The target is a polymerase beta nucleotidyltransferase domain-containing protein from unclassified Chloroflexota.

Target sequence: MRDALPKLSRRRRAALRARYGLASATLFGSAARGQLGPASDIDVAVRFSGPPKLRDLLDLERELEDAFDRDVDIVLQDSVKPRLRREIERSGVPLLP

Starting minibinder sequence: MSLLEKIKKKFEKNKIRLSDENAKIFVKALKKVAKQLVDEDDLEKYSDALIDVFVEEFKEDGDDDNINLDHLLDRAEKIIEKVAKQ

Computed backbone of the complex, before any changes:
């Protein structure tokens, strides 16, 4: 059995919302299925409340990598291919409940 | 040629000096844009055209902190379609 799903503390969730205007963050891929291997990236789909800047996406990714002590790969939920968007919506695990 | 070297060369050709840090930022950004739009096996096919999009966005906004991500992705998708028809 794999380890528990990646989670963020209440304090970290509040900070991310405030700093980035982060509307949602959703775990998908192997991490969401509880199948995170030793070298696997954590896949996260995000939405921002306002129009995002490129720097915001990259800075958020770095903060999540620090929080999880593992590589994180962020995508924009509304800009991914339709098949992936539907997977995230149907099967994703929220990081900001 | 590495993606980092391609990015630096293309920006230099357009008279834009990127710091090593900013060039690495664009490498990461380009890979992230590509992952959303193309299969990873096709990155090399589209990399040159995608770098041109980043150069255009940088020219329009005047610094990398202001590049609008939605606008960047829209342009990237269009150039991928154009290259795919060739």
């Amino acid at each position: 059995m794999r380890d528990a799903l990646p989670k963020l503390s209440r304090r970290r969730r509040a900070a991310l919302r405030a700093r980035y205007g982060l509307a949602s963050a959703t775990l998908f891929g192997s991490a969401a299925r509880g199948q995170l291997g030793p070298a696997s990236d954590i896949d996260v789909a995000v939405r921002f409340s306002g129009p995002p800047k490129l720097r915001d996406l990259l800075d958020l990714e770095r903060e999540l990598e620090d929080a999880f002590d593992r590589d994180v790969d962020i995508v924009l939920q509304d800009s991914v291919k339709p098949r992936l968007r539907r997977e995230i919506e149907r099967s994703g695990v929220p990081l900001l409940p | 040629m590495s993606l980092l070297e391609k990015i630096k060369k293309k920006f230099e050709k357009n008279k834009i000096r990127l710091s090593d840090e900013n060039a690495k930022i664009f490498v990461k950004a380009l890979k992230k844009v590509a992952k959303q739009l193309v299969d990873e096996d096709d990155l090399e096919k589209y990399s040159d055209a995608l770098i041109d999009v980043f150069v255009e966005e940088f020219k329009e906004d005047g610094d990398d902190d202001n590049i609008n991500l939605d606008h960047l992705l829209d342009r990237a998708e269009k150039i991928i379609e154009k290259v795919a028809k060739q």

All structures and binding outcomes here are computed predictions, not laboratory measurements.

## Round 1: N68F/L69M

Q: Binder loop residue Asn68 grazes target Pro51 and Pro52, while neighbouring Leu69 rests against target Pro52, Leu54, Leu57 and Leu76. Does predicted binding get worse or better with N68F/L69M?

A: Most likely neither, so the starting design stays. Phe68 lies against target Pro51 and Lys53, and Met69 keeps leucine's partners. Binder Leu72 loses target Leu54, perhaps offsetting any gain.

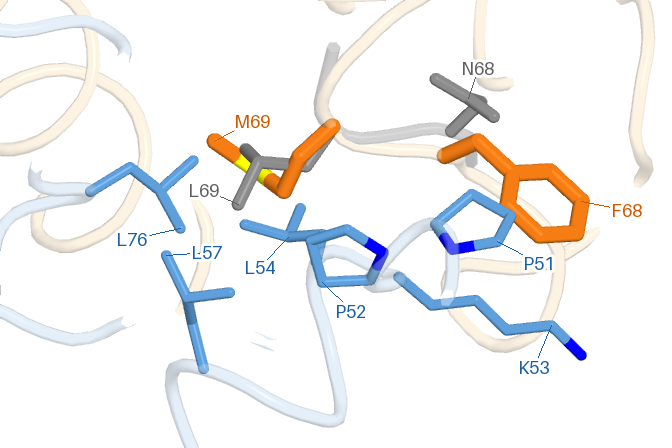
N68F/L69M near target Pro51, Pro52 and Leu54, with old side chains gray, new ones orange and target residues blue. Here and below, any dashes link polar atoms that lie close in one sampled model; some don't hold up in repeat predictions, and the text doesn't count them.

## Round 2: K28N/L37T

Q: On binder helix 2, Lys28 forms salt bridges with target Glu61 and Glu65, and Leu37 brushes target Ser79 and Lys81. Does K28N/L37T strengthen the binder's hold?

A: No, predicted binding gets weaker, and the binder cannot be placed reliably. Neutral asparagine cannot form those bridges, a plausible cause, though Thr37 may contribute.

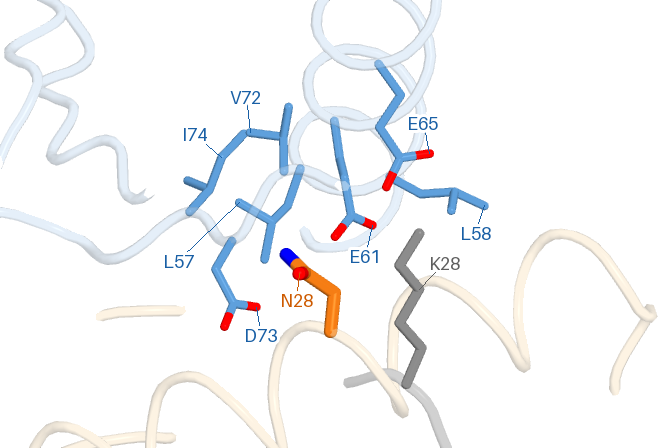
K28N near target Leu58, Glu61 and Glu65.

## Round 3: F54E

Q: The binder's Phe54, on helix 3, only skims the target's Leu54. Does F54E tighten or loosen the modelled complex?

A: It loosens the complex and leaves its arrangement uncertain. So faint a contact explains little; a charge replacing an aromatic ring may disturb the binder's own core.

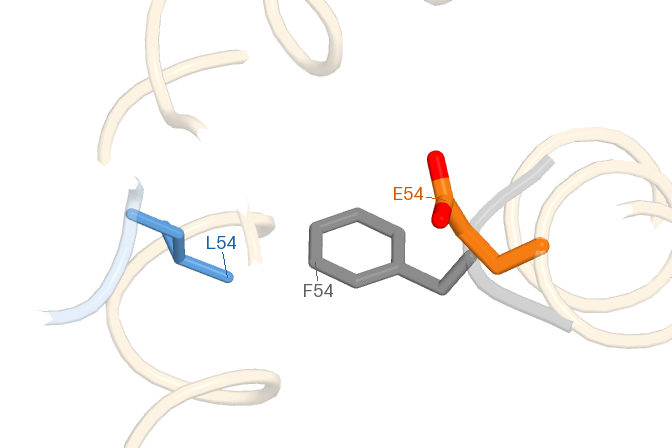
F54E overlaid on the earlier design's pose, beside target Leu54.

## Round 4: Q36N/L73A

Q: Binder Gln36, on helix 2, leans on target Val75 and hydrogen-bonds to the backbone of target Leu76. Binder Leu73 grazes target Leu76 and Ser79. Is Q36N/L73A predicted to bind worse than the best design so far?

A: Yes, worse, with no dependable placement. Both side chains shorten and may no longer reach this patch.

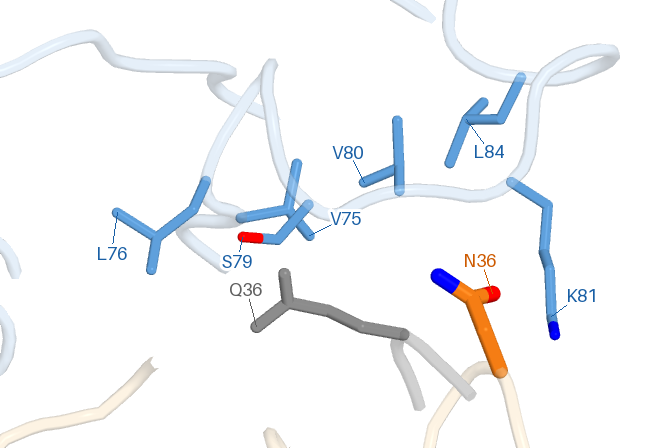
Q36N near target Val75, Leu76 and Val80.

## Round 5: N66T/D70N

Q: Binder Asn66, in a loop, lightly meets target Lys53, and binder Asp70, on helix 4, skims target Pro52. Does N66T/D70N push predicted affinity up or down?

A: Neither direction, it seems, and neither mutation is kept. Both contacts stay faint, as does a new one from Asn70 to target Leu76, probably too peripheral to matter here.

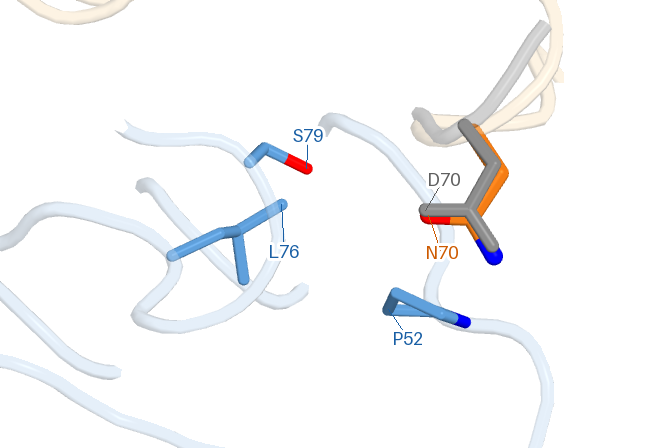
D70N near target Pro52, Leu76 and Ser79.

## Round 6: I67V

Q: Binder loop residue Ile67 holds target Leu54 through its side chain and a backbone hydrogen bond. What happens to predicted binding with I67V?

A: It likely goes down, and the binder's position becomes unclear. Valine is only one carbon smaller, suggesting that this loop needs bulk to sit properly.

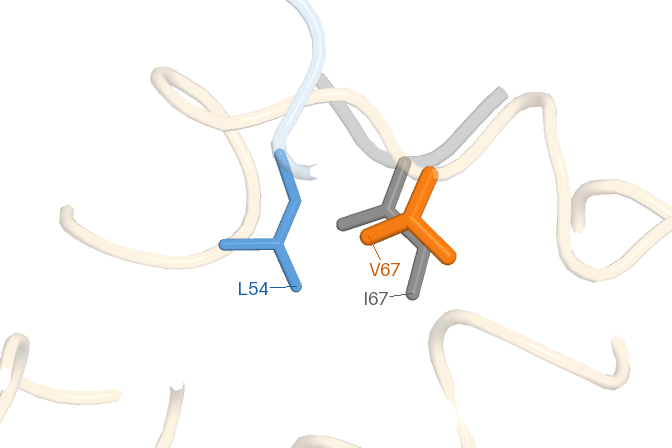
I67V beside target Leu54.

## Round 7: K28R

Q: Binder Lys28 lies along target Leu58 while pairing with target Glu61 and Glu65. Is predicted binding worse or better with K28R?

A: Most likely neither, so lysine stays. Arginine keeps the Glu61 bridge and hydrogen-bonds to the Leu58 backbone, but loses Glu65 and approaches the target's positive Arg62. These effects may cancel.

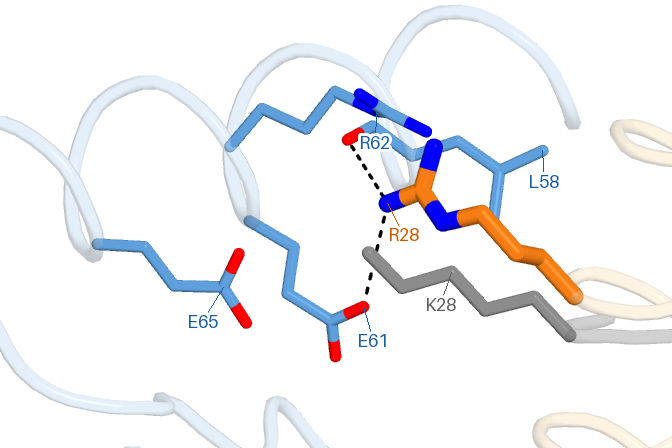
K28R among target Leu58, Glu61, Arg62 and Glu65.

## Round 8: Q36M

Q: Binder Gln36 touches target Val75 and offers its amide to the target's Leu76 backbone. Does Q36M strengthen the binder's hold?

A: Yes, it greatly strengthens predicted binding, giving a new best design so far. Met36 nestles against target Val75, Leu76 and Val80, and its backbone hydrogen-bonds to that of target Lys81. Covering this greasy patch with a flexible, nonpolar chain apparently outweighs losing the amide's bond and binder Leu72's contact with target Leu54.

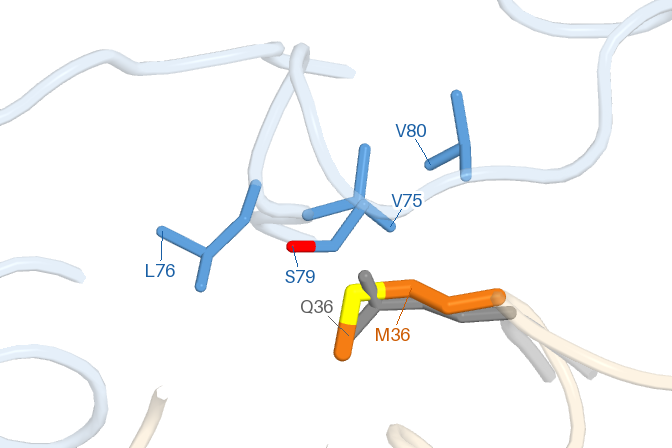
Q36M near target Val75, Leu76 and Val80.

## Round 9: V38I/D64A

Q: In the binder's loops, Val38 hydrogen-bonds through its backbone to target Lys81, and Asp64 forms a salt bridge with target Arg55. Does V38I/D64A tighten or loosen the modelled complex?

A: It tightens the complex, and both mutations carry forward. Ile38 keeps the bond, while Ala64 merely grazes target Leu54. Binder Asp65 gains a backbone bond to Arg55, although binder Lys28 loses its bridge to target Glu61, and binder Ile67 and Leu69 ease off Leu54. The loop may settle more favourably, but neither mutation can be credited alone.

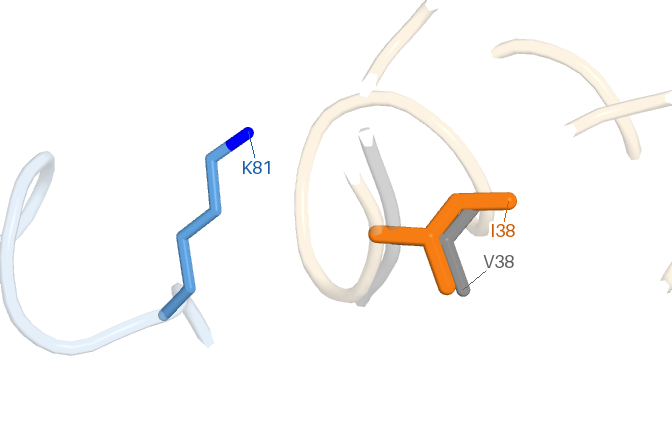
V38I beside target Lys81.

## Round 10: L69M/D70N

Q: On binder helix 4, Leu69 now rests against target Pro52, Leu57 and Leu76, and Asp70 skims target Pro51, Pro52 and Leu76. Is L69M/D70N predicted to bind worse than the best design so far?

A: No, it's better, and both are kept. Met69 trades Leu76 for target Lys53 and Leu54, while Asn70 stays peripheral. Each mutation appeared earlier in a pair that made little difference, so context may matter: methionine perhaps restores the Leu54 contact lost in round 9.

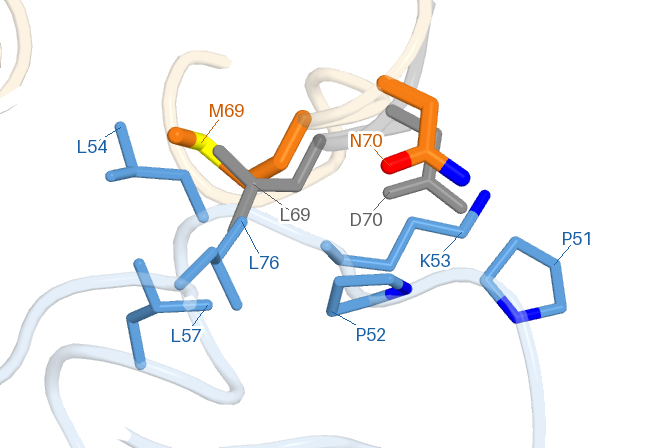
L69M/D70N near target Pro52, Lys53, Leu54 and Leu57.

## Round 11: A29V/N68Y

Q: Binder Ala29, on helix 2, sits against target Leu54, and binder Asn68 brushes target Pro51 and Pro52. Does A29V/N68Y push predicted affinity up or down?

A: Down, sharply. Val29 still meets Leu54 and Tyr68 leans on Pro51, but binder Met69 loses its packing with target Pro52 and Lys53. Added bulk at either site may pry it away.

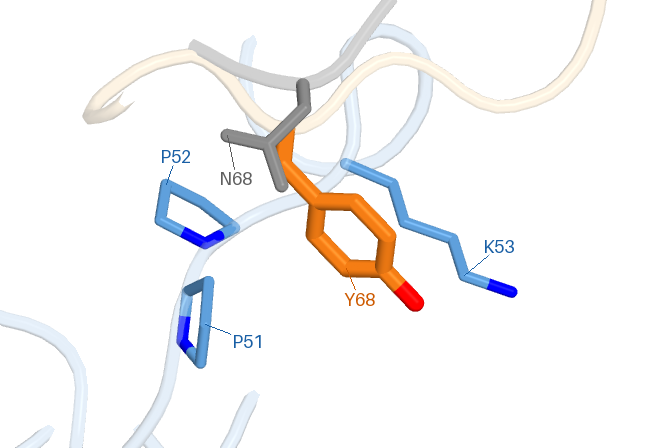
N68Y near target Pro51, Pro52 and Lys53.

## Round 12: A64E/M69L

Q: Binder Ala64 grazes target Leu54, and binder Met69 covers target Pro52, Lys53, Leu54 and Leu57. What happens to predicted binding with A64E/M69L?

A: It likely goes down. Leu69 keeps those partners and adds target Leu76, and several contacts return elsewhere. However, Glu64 only skims target Leu54 and Arg55, and binder Asp65 loses its backbone bond to Arg55. That loss may matter, but the contacts give no clear explanation.

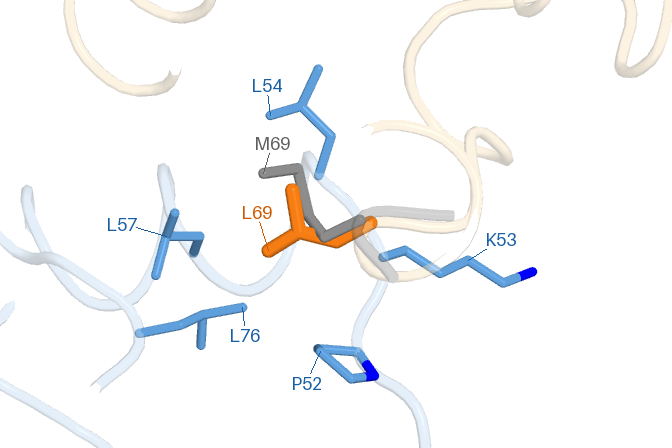
M69L near target Pro52, Leu54, Leu57 and Leu76.

## Round 13: I7V/I67F

Q: Binder Ile7, on helix 1, has no lasting target contact, while binder Ile67 shares a backbone bond with target Leu54. Does predicted binding get worse or better with I7V/I67F?

A: Most likely neither, and the pair is dropped. Val7 stays off the interface and Phe67 preserves the bond. Position 67 may tolerate growing better than shrinking, though valine was tried in an earlier design.

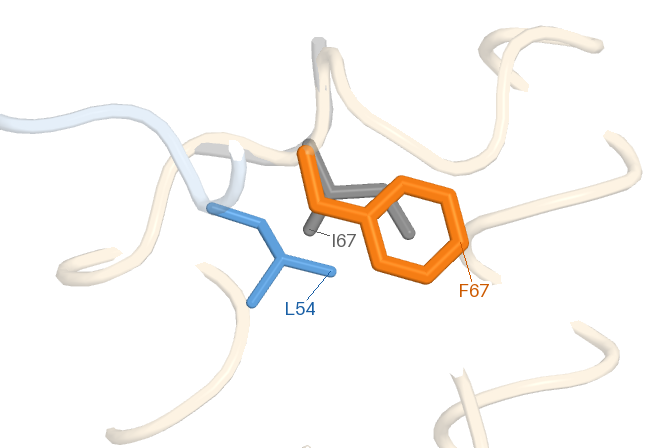
I67F beside target Leu54.

## Round 14: I25E/N66L

Q: Binder Ile25, on helix 2, presses against target Leu54 and Leu58, and binder Asn66 brushes target Lys53. Does I25E/N66L strengthen the binder's hold?

A: No, predicted binding gets far weaker. Neither new residue keeps contact with the target, and binder Asp65 loses its backbone bond to target Arg55. A charge facing two leucines is the likelier cause, though Leu66 may also unsettle its loop.

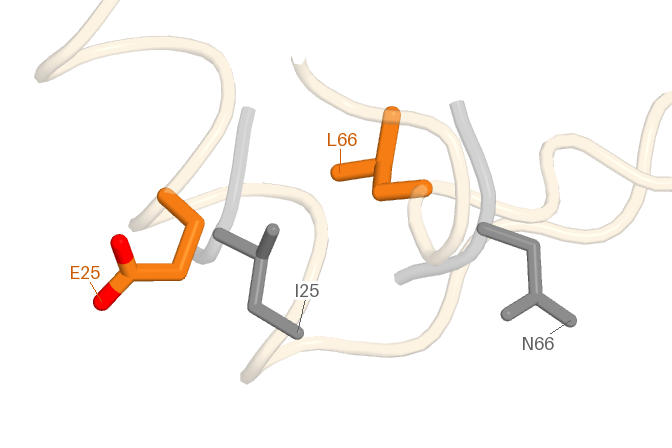
I25E/N66L, with the old binder overlaid on the new pose and no target residue near enough to draw.

## Round 15: M36A/I38M

Q: Binder Met36 covers target Val75, Leu76 and Val80, and the backbone of binder Ile38 bonds to target Lys81. Does M36A/I38M tighten or loosen the modelled complex?

A: It loosens the complex. Both positions keep their backbone bonds to Lys81, but Ala36 reaches only Val80 of that patch. The lost nonpolar coverage is the probable cost, although Met38 may contribute.

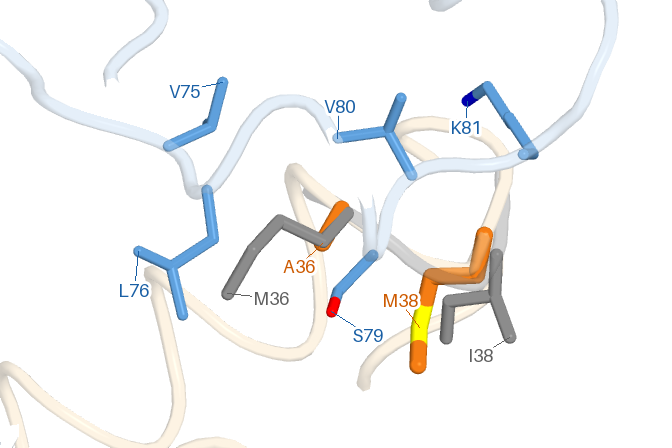
M36A/I38M near target Val75, Leu76, Val80 and Lys81.

## Round 16: N68D/H71S

Q: Binder Asn68 skims target Pro51 and Pro52, and binder His71, on helix 4, makes no consistent target contact. Is N68D/H71S predicted to bind worse than the best design so far?

A: No, they're comparable, so nothing is adopted. Asp68 grazes target Pro52 and Lys53, Ser71 stays clear, and binder Met69 picks up target Leu76. These edge positions seem to accept small polar residues.

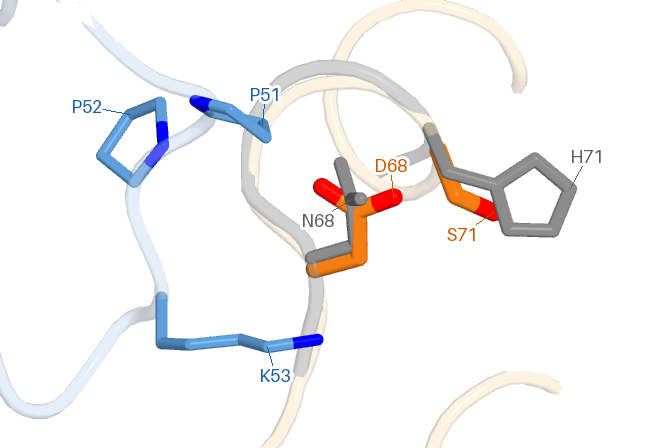
N68D/H71S near target Pro51, Pro52 and Lys53.

## Round 17: M36E/L37D

Q: Binder Met36 lies on target Val75, Leu76 and Val80, while binder Leu37 brushes target Ser79 and Lys81. Does M36E/L37D push predicted affinity up or down?

A: Down, by a wide margin, and no reliable arrangement emerges. Despite the nearby Lys81, stripping water from two acidic side chains beside a nonpolar patch is probably too costly.

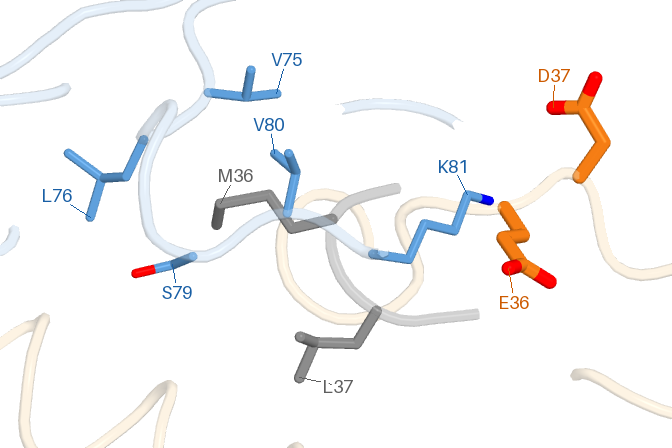
M36E/L37D overlaid on the earlier design's pose, near target Val75, Leu76, Val80 and Lys81.

## The final design

The overall best is the round 10 design, carrying Q36M/V38I/D64A/L69M/D70N and predicted to bind far better than the start.

Final sequence: MSLLEKIKKKFEKNKIRLSDENAKIFVKALKKVAKMLIDEDDLEKYSDALIDVFVEEFKEDGDADNINMNHLLDRAEKIIEKVAKQ

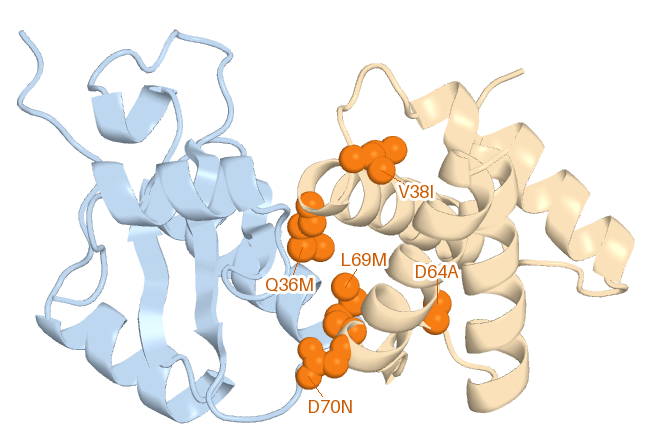
The final complex, with the target pale blue, the binder pale orange and side chains that differ from the start as orange spheres.

## What this target wants

The predictions favor nonpolar side chains on two target patches. Binder Met36, the only mutation to give a gain alone, covers target Val75, Leu76 and Val80. Binder Ile25, small Ala29 and flexible Met69 surround target Leu54.

Polar contacts complete the modelled interface. Binder Lys32 pairs with target Glu61 and Asp73, binder Lys35 with target Asp43 and Asp73, and binder Asp39 with target Lys81. The backbones of binder Asp65, Ile67 and Met69 bond to target Arg55, Leu54 and Pro52, respectively, and those of binder Met36 and Ile38 to target Lys81.

On the binder, the predictions also favor lysine or arginine at 28, alanine at 64, and isoleucine or phenylalanine at 67. They argue against acidic residues at 25, 36, 37 and 54, short side chains at 36, and enlarging 29 and 68 together. Much of this comes from paired mutations, so the share of each position remains an inference.